Student: This site on acetolactate synthase from Rhodobacterales mixes greasy aromatic rings with charged side chains and backbone groups that need hydrogen-bond partners. How can a minibinder satisfy them all?

Target: MIYKTLAPITLALVATAATAQEVIVPSGIDVQLYDVILEPATQTARFRFHAPDIGGENGVSFAQAVPDIQYLCDEIVVPGLAENGWMGGDVVISLSANKVAFGVAHPETIQYFQPFSIQAGACMWEDF

Starting binder: RKFLYDSPKLVIKIDKEDFEKAVDEVIEILDEKDIGFEKSIHEFDGKKKAIFELFDDDFIIIEA

Folding the sequences together gives this model.
């Protein structure tokens, strides 16, 4: 697709998730999807989750969030992309302690982002 | 087809004791140059990585 159409697809995903969608992840922290960005030129879908309990003195570390991030990709993101007819192969999952806009630098916000490739309906963890 | 993880990378390898200082220096440089970015800190298996994704799809990676 050479034309990027975010409004109808993004709105449908947001509408089914609602602004208060809670996702159950292995660690038990609160996780809420707050943004989806589709980038056809790179065949990349970005799923941005708010997770207020990551990082900090007593928060969930990246290592502890690894199963959560994998779970989100496999169980939430892949099915959601398939429902919307998205055939791209790359996913970026972000967990952010605060809701932040993509495209604006927020250096003080604790964030974990992780790329995956989708292979046979599953997310394969990619190194940077 | 382009993949995000195939984008150009600048990898900086440092000692763990200098990791936080190096992260702060990269933030200062990018801010001074008005270059937009997102930052992710990965600590796993005793290793530290700071991943800077620049909004032109370039990466800066600090490894300790």
């Amino acid at each position: 697709m050479i034309y990027k159409t975010l409004a109808p697809i993004t709105l449908a995903l947001v509408a089914t998730a609602a602004t208060a969608q809670e996702v159950i992840v292995p660690s038990g922290i609160d996780v809420q999807l707050y943004d989806v960005i589709l980038e056809p030129a790179t065949q990349t879908a970005r799923f941005r989750f708010h997770a207020p309990d990551i990082g900090g003195e007593n928060g969930v570390s990246f290592a502890q969030a690894v199963p959560d991030i994998q779970y989100l990709c496999d169980e939430i993101v892949v099915p959601g992309l398939a429902e919307n007819g998205w055939m791209g192969g790359d996913v970026v999952i972000s967990l952010s302690a605060n809701k932040v806009a993509f495209g604006v630098a927020h250096p003080e916000t604790i964030q974990y982002f992780q790329p995956f490739s989708i292979q046979a309906g599953a997310c394969m963890w990619e190194d940077f | 087809r382009k993949f995000l993880y195939d984008s150009p990378k600048l990898v900086i390898k440092i000692d763990k004791e200098d990791f936080e200082k190096a992260v702060d220096e990269v933030i200062e440089i990018l801010d001074e140059k008005d270059i937009g970015f997102e930052k992710s800190i990965h600590e796993f298996d005793g290793k530290k990585k700071a991943i800077f994704e620049l909004f032109d799809d370039d990466f800066i990676i600090i490894e300790a």

Tutor: The starting binder lays its second strand along the target's strand around Gln111 and Phe113, with hydrophobic side chains and salt bridges nearby. All structures and binding effects here come from computation, not measurement.

Student: Does the variant with binder edits Phe37 to Tyr, His42 to Arg and Asp57 to Tyr bind less well than the start?

Tutor: No, it is predicted to bind better and becomes the running best. Arg42 keeps histidine's hydrogen bond to the target's Phe113 backbone and adds one to Gln114. Tyr37 gains a backbone bond to target Gly103, and Tyr57 bonds to target Glu39. The richer polar network may help, but no edit is isolated.

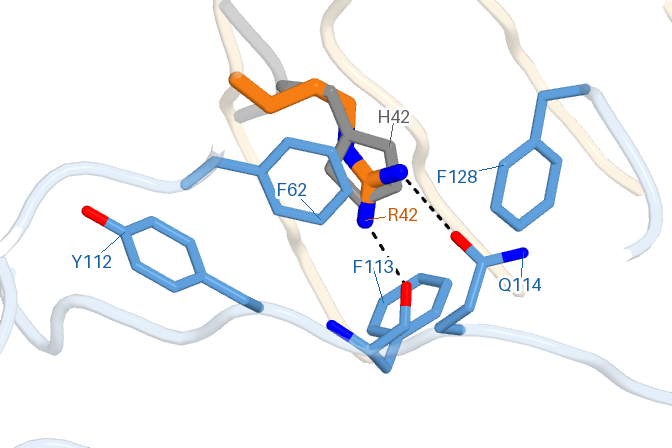
His42 to Arg near target Phe62, Phe113 and Gln114, with the old side chain gray, the new orange and target residues blue. Each close-up shows one of several predicted models, with close polar atoms joined by dashes; the description keeps to bonds found in a majority of the models.

Student: Do Leu4 to Arg, Phe44 to Tyr and Glu53 to Leu give the target a stronger partner?

Tutor: No, a weaker one is predicted. Tyr44 keeps phenylalanine's contacts, but Arg4 leaves target Pro115, and uncharged Leu53 cannot keep the salt bridge to target Arg46. Either loss could matter.

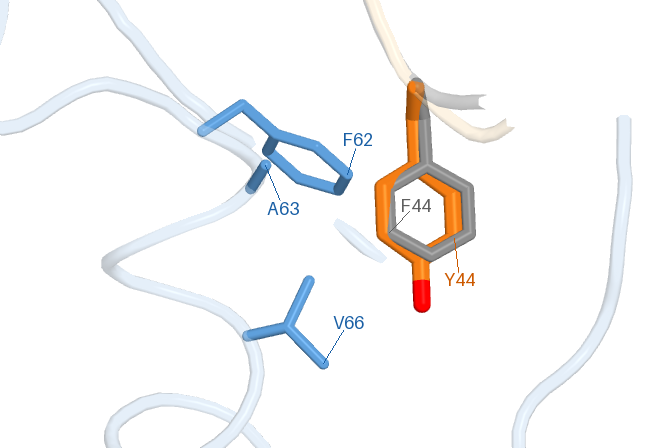
Phe44 to Tyr beside target Phe62, Ala63 and Val66.

Student: Can I order Phe44 to Leu without worrying about losing binding?

Tutor: No, binding is expected to drop. Phenylalanine covers the target's helical residues Phe62, Ala63 and Val66, while the smaller leucine reaches only Ala63, probably burying less hydrophobic surface.

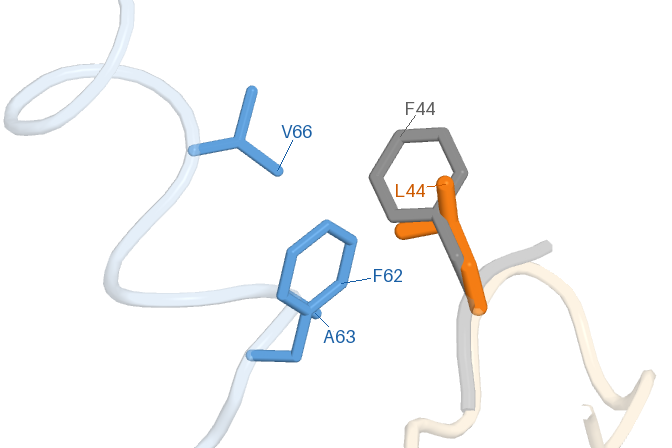
Phe44 to Leu beside target Phe62, Ala63 and Val66.

Student: I'm thinking about Leu4 to Met, Ser40 to Tyr and Lys49 to Val. Worth it?

Tutor: Probably not; predicted binding falls sharply, and the binder cannot be placed reliably. In the running best, Leu4 touches target Pro115, Ser40 bonds to the Gln111 and Phe113 backbone, and Lys49 to the Phe128 backbone. Tyrosine may crowd the strand, and valine lacks lysine's amine.

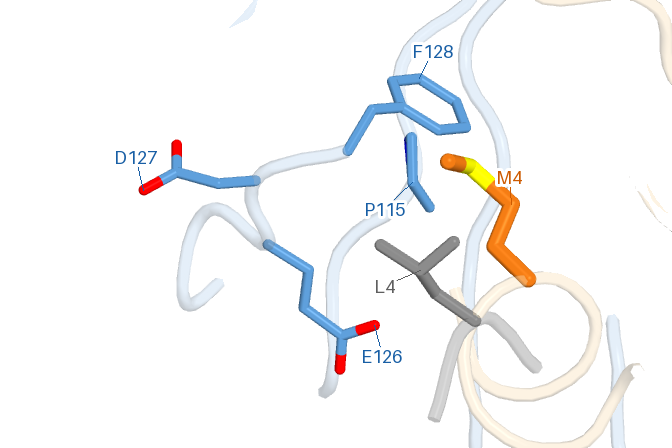
Leu4 to Met, overlaid on the earlier pose, near target Pro115 and Phe128.

Student: Characterise the binding outcome of Ser40 to Val, Arg42 to Trp and Glu53 to Val.

Tutor: Severely impaired binding is predicted, with no dependable placement. Hydrophobic side chains replace polar ones that engaged the target's strand and Arg46, which plausibly leaves those groups short of partners.

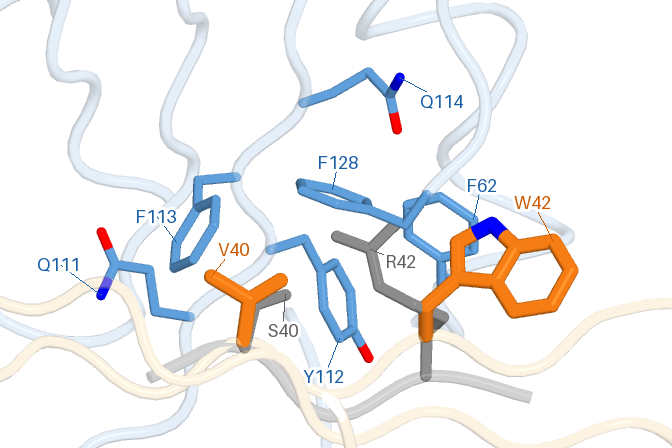
Arg42 to Trp and Ser40 to Val, overlaid on the earlier pose, near target Phe62 and Gln111 through Gln114.

Student: Is Lys49 to Phe likely to gain or lose affinity?

Tutor: It is predicted to lose a great deal, and its position on the target becomes uncertain. Lys49, on the third strand, bonds to the backbone of the target's terminal Phe128. A phenyl ring cannot, and its bulk may also fit badly.

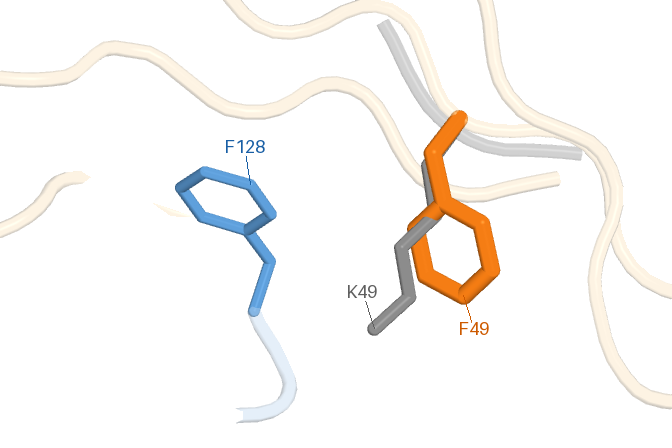
Lys49 to Phe, overlaid on the earlier pose, beside target Phe128.

Student: Does the variant with Phe3 to Leu, Ile35 to Ser and Phe44 to Gln bind less well?

Tutor: Yes, less well in the prediction. Leu3 only grazes target Asp90, where phenylalanine rested, and polar Gln44 keeps Phe62 but loses Ala63 and Val66. Position 35 is marginal either way, so the lost packing seems the likelier cause.

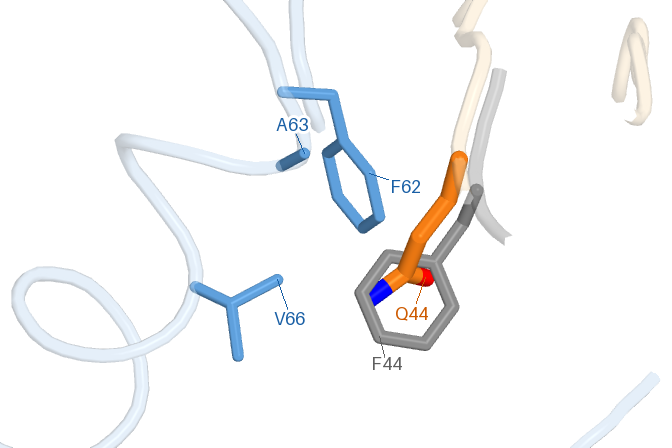
Phe44 to Gln beside target Phe62, Ala63 and Val66.

Student: Could you check whether Arg42 to Leu makes a stronger partner?

Tutor: It makes a far weaker one in the model, with no trustworthy arrangement. Leucine could suit the target's Phe62, but cannot supply arginine's side-chain hydrogen bonds. This position seems to need polarity as well as packing.

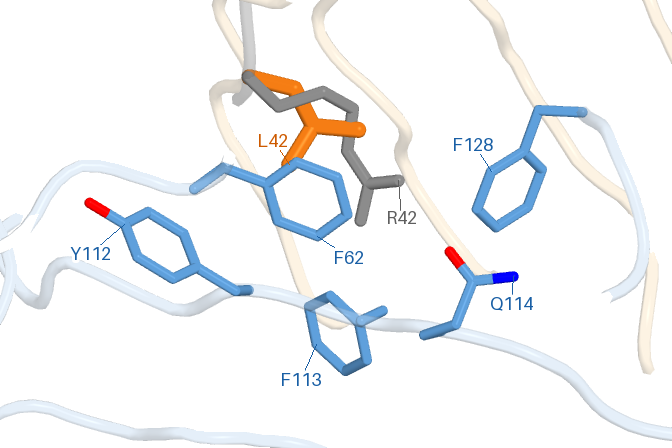
Arg42 to Leu near target Phe62, Phe113 and Gln114.

Student: Can I order Phe3 to Tyr, Ile27 to Phe and Phe44 to Leu without losing binding?

Tutor: Yes, predicted binding improves, and this becomes the running best. Tyr3 still rests on target Asp90, Phe27 in the helix still meets Pro107, and Leu44 touches Phe62 and Ala63. Binder Lys39 switches its hydrogen bond from the target's Pro107 backbone to those of His106 and Thr109. Since Leu44 alone fared worse, the gain presumably needs one or both of the other edits.

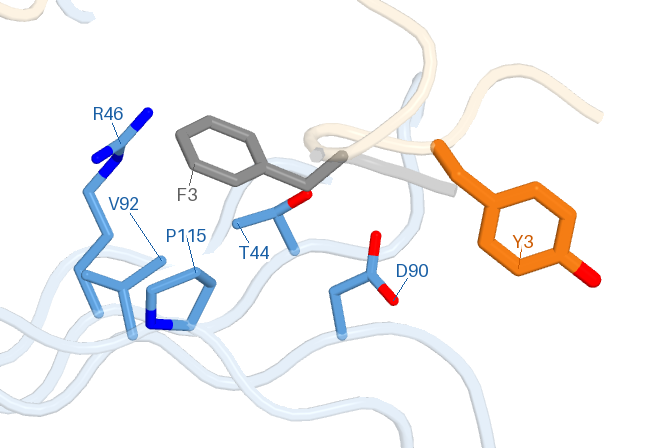
Phe3 to Tyr near target Arg46, Asp90 and Val92.

Student: Are Arg42 to Pro, Glu43 to Arg and Ile51 to Met worth it?

Tutor: Probably not; a steep fall in binding is predicted. Pro42 keeps target Phe62 but loses the bonds to Phe113 and Gln114, and proline generally disrupts strands. Met51 retains Phe113 but loses Phe128, while Arg43 finds no lasting partner.

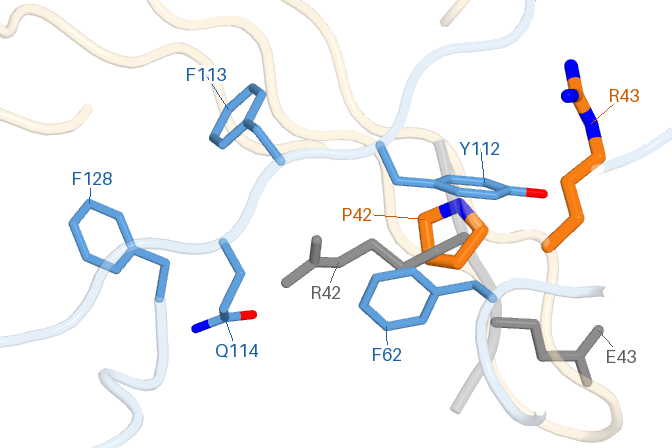
Arg42 to Pro and Glu43 to Arg near target Phe62, Phe113 and Gln114.

Student: Characterise the outcome of Phe59 to Ile.

Tutor: Predicted binding is greatly impaired, and the complex is no longer well defined. Phe59, on the fourth strand, lies against target Phe128. Branched isoleucine is also hydrophobic, so the ring's flat shape or reach probably matters.

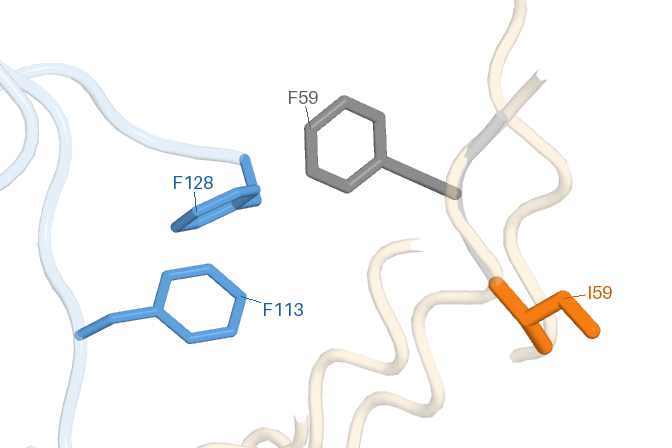
Phe59 to Ile, overlaid on the earlier pose, near target Phe113 and Phe128.

Student: Assess whether Lys39 to Tyr, Glu43 to Met and Glu63 to Val gain or lose affinity.

Tutor: A large loss is expected. Tyr39 keeps the backbone bond to target Gln111 but gives up lysine's contacts with His106, Pro107 and Thr109. The other positions hardly engage the target, making Tyr39 the main suspect, though it is not isolated.

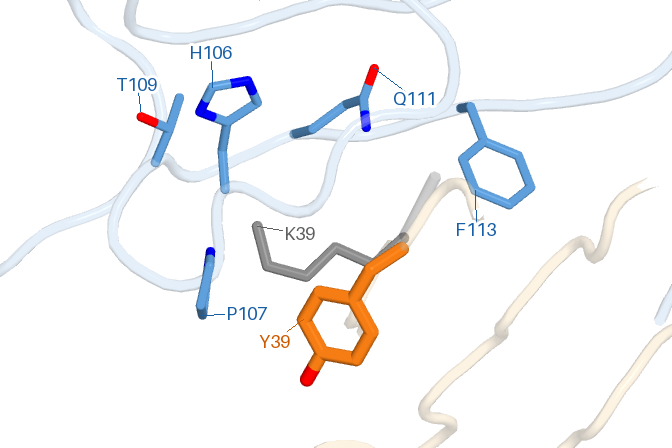
Lys39 to Tyr near target His106, Pro107 and Thr109.

Student: Does the Lys39 to Arg variant bind less well?

Tutor: Yes, it is modelled to bind less well. The charge survives, but arginine bonds to the target's Pro107 backbone instead of His106 and Thr109. Lysine's compact amine apparently fits this loop better.

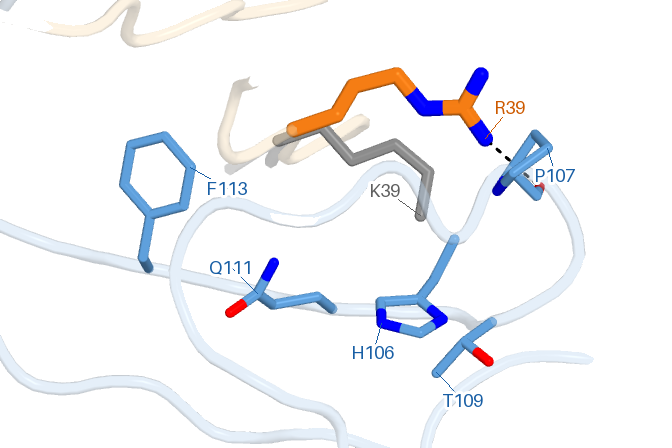
Lys39 to Arg near target His106, Pro107 and Thr109.

Student: Does Ser40 to Leu give the target a stronger partner?

Tutor: No, a much weaker one is predicted, without a reliable docking position. Serine sits against target Tyr112 and Phe113 and bonds to the latter's backbone. Leucine adds bulk and removes the hydroxyl, and either could hurt.

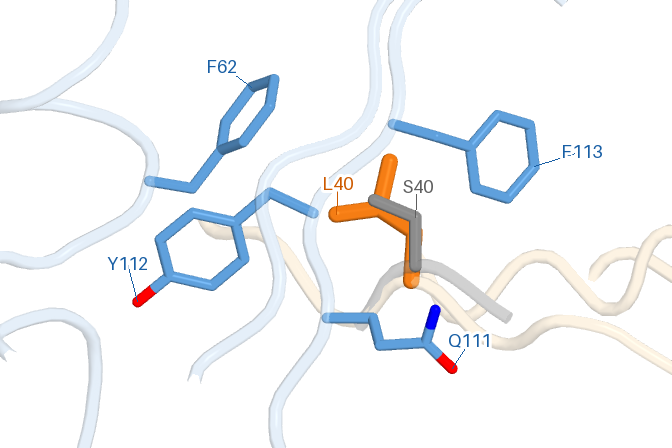
Ser40 to Leu near target Gln111, Tyr112 and Phe113.

Student: Can I order Asp58 to Gly without losing binding?

Tutor: Yes, binding is expected to improve, so this becomes the running best. Neither residue holds a target contact, and binder Tyr57 even loses its bond to target Glu39. The contacts do not explain the gain.

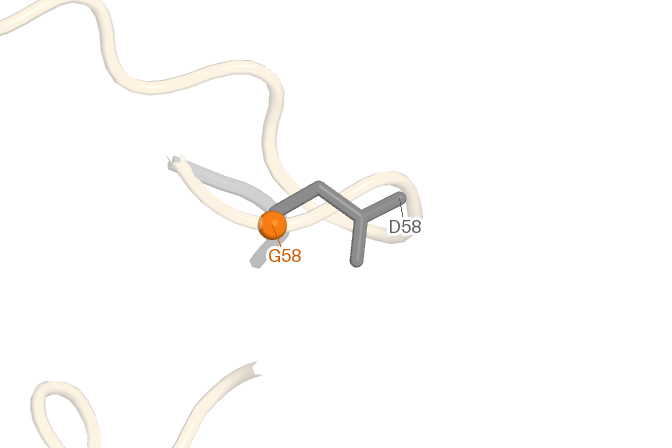
Asp58 to Gly, with no target residue close enough to draw.

Student: How about Ser40 to Lys?

Tutor: Probably not worthwhile; predicted binding drops heavily and placement is uncertain. Lysine can donate hydrogen bonds, yet fares badly, as leucine does. That suggests serine's small size matters against the target's Tyr112 and Phe113.

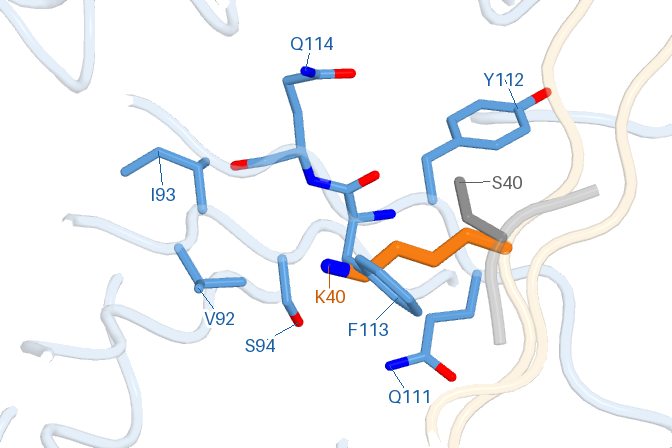
Ser40 to Lys, overlaid on the earlier pose, near target Val92, Tyr112 and Phe113.

Student: Characterise the outcome of Glu53 to Asp.

Tutor: Strongly impaired binding is predicted, although aspartate keeps the salt bridge to target Arg46 and the contact with Phe113. Elsewhere, bonds to the target's Gly103 and His106 vanish while others form. The shorter side chain may shift the binder, but the contacts leave the size of the loss unexplained.

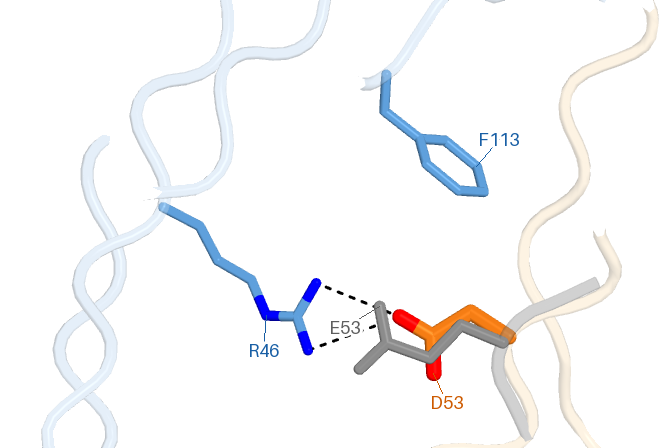
Glu53 to Asp beside target Arg46 and Phe113.

Student: Which design is best overall?

Tutor: The Asp58 to Gly variant, which also carries Tyr3, Phe27, Tyr37, Arg42, Leu44 and Tyr57. It is predicted to bind far better than the start, with a confidently modelled interface.

Final binder: RKYLYDSPKLVIKIDKEDFEKAVDEVFEILDEKDIGYEKSIRELDGKKKAIFELFDYGFIIIEA

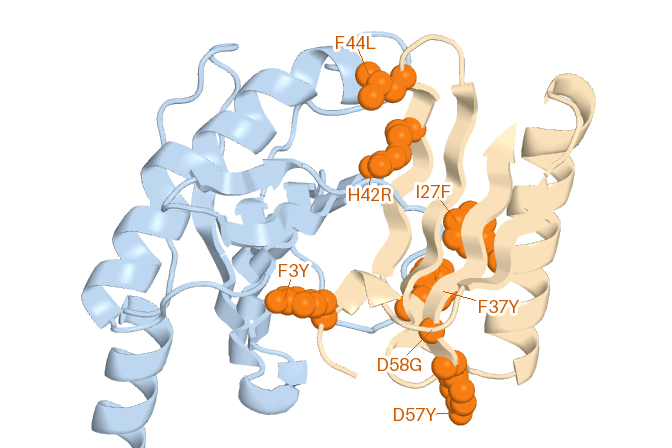
The whole final complex, with the target pale blue, the binder pale orange and side chains that differ from the start as orange spheres.

Student: So what does this target want from a binder?

Tutor: The predictions favor a polar second strand: Lys39 for the target's loop around His106, small Ser40 against Tyr112 and Phe113, and Arg42 reaching Gln114. Binder Glu38 and Glu53 pair with target Arg48 and Arg46, and Lys49 bonds to the Phe128 backbone.

Around these, they favor hydrophobic cover: binder Ile51, Phe59 and Ile61 on target Phe128, a nonpolar residue at 44 for the Phe62 helix, and rings at 3 and 27, though those two are only tested alongside other edits.

They disfavor bulk at binder position 40, hydrophobic replacements at 42 and 49, and losing the ring at 59. Even arginine at 39 or aspartate at 53 lowers predicted binding, so length and shape seem to count as well as charge.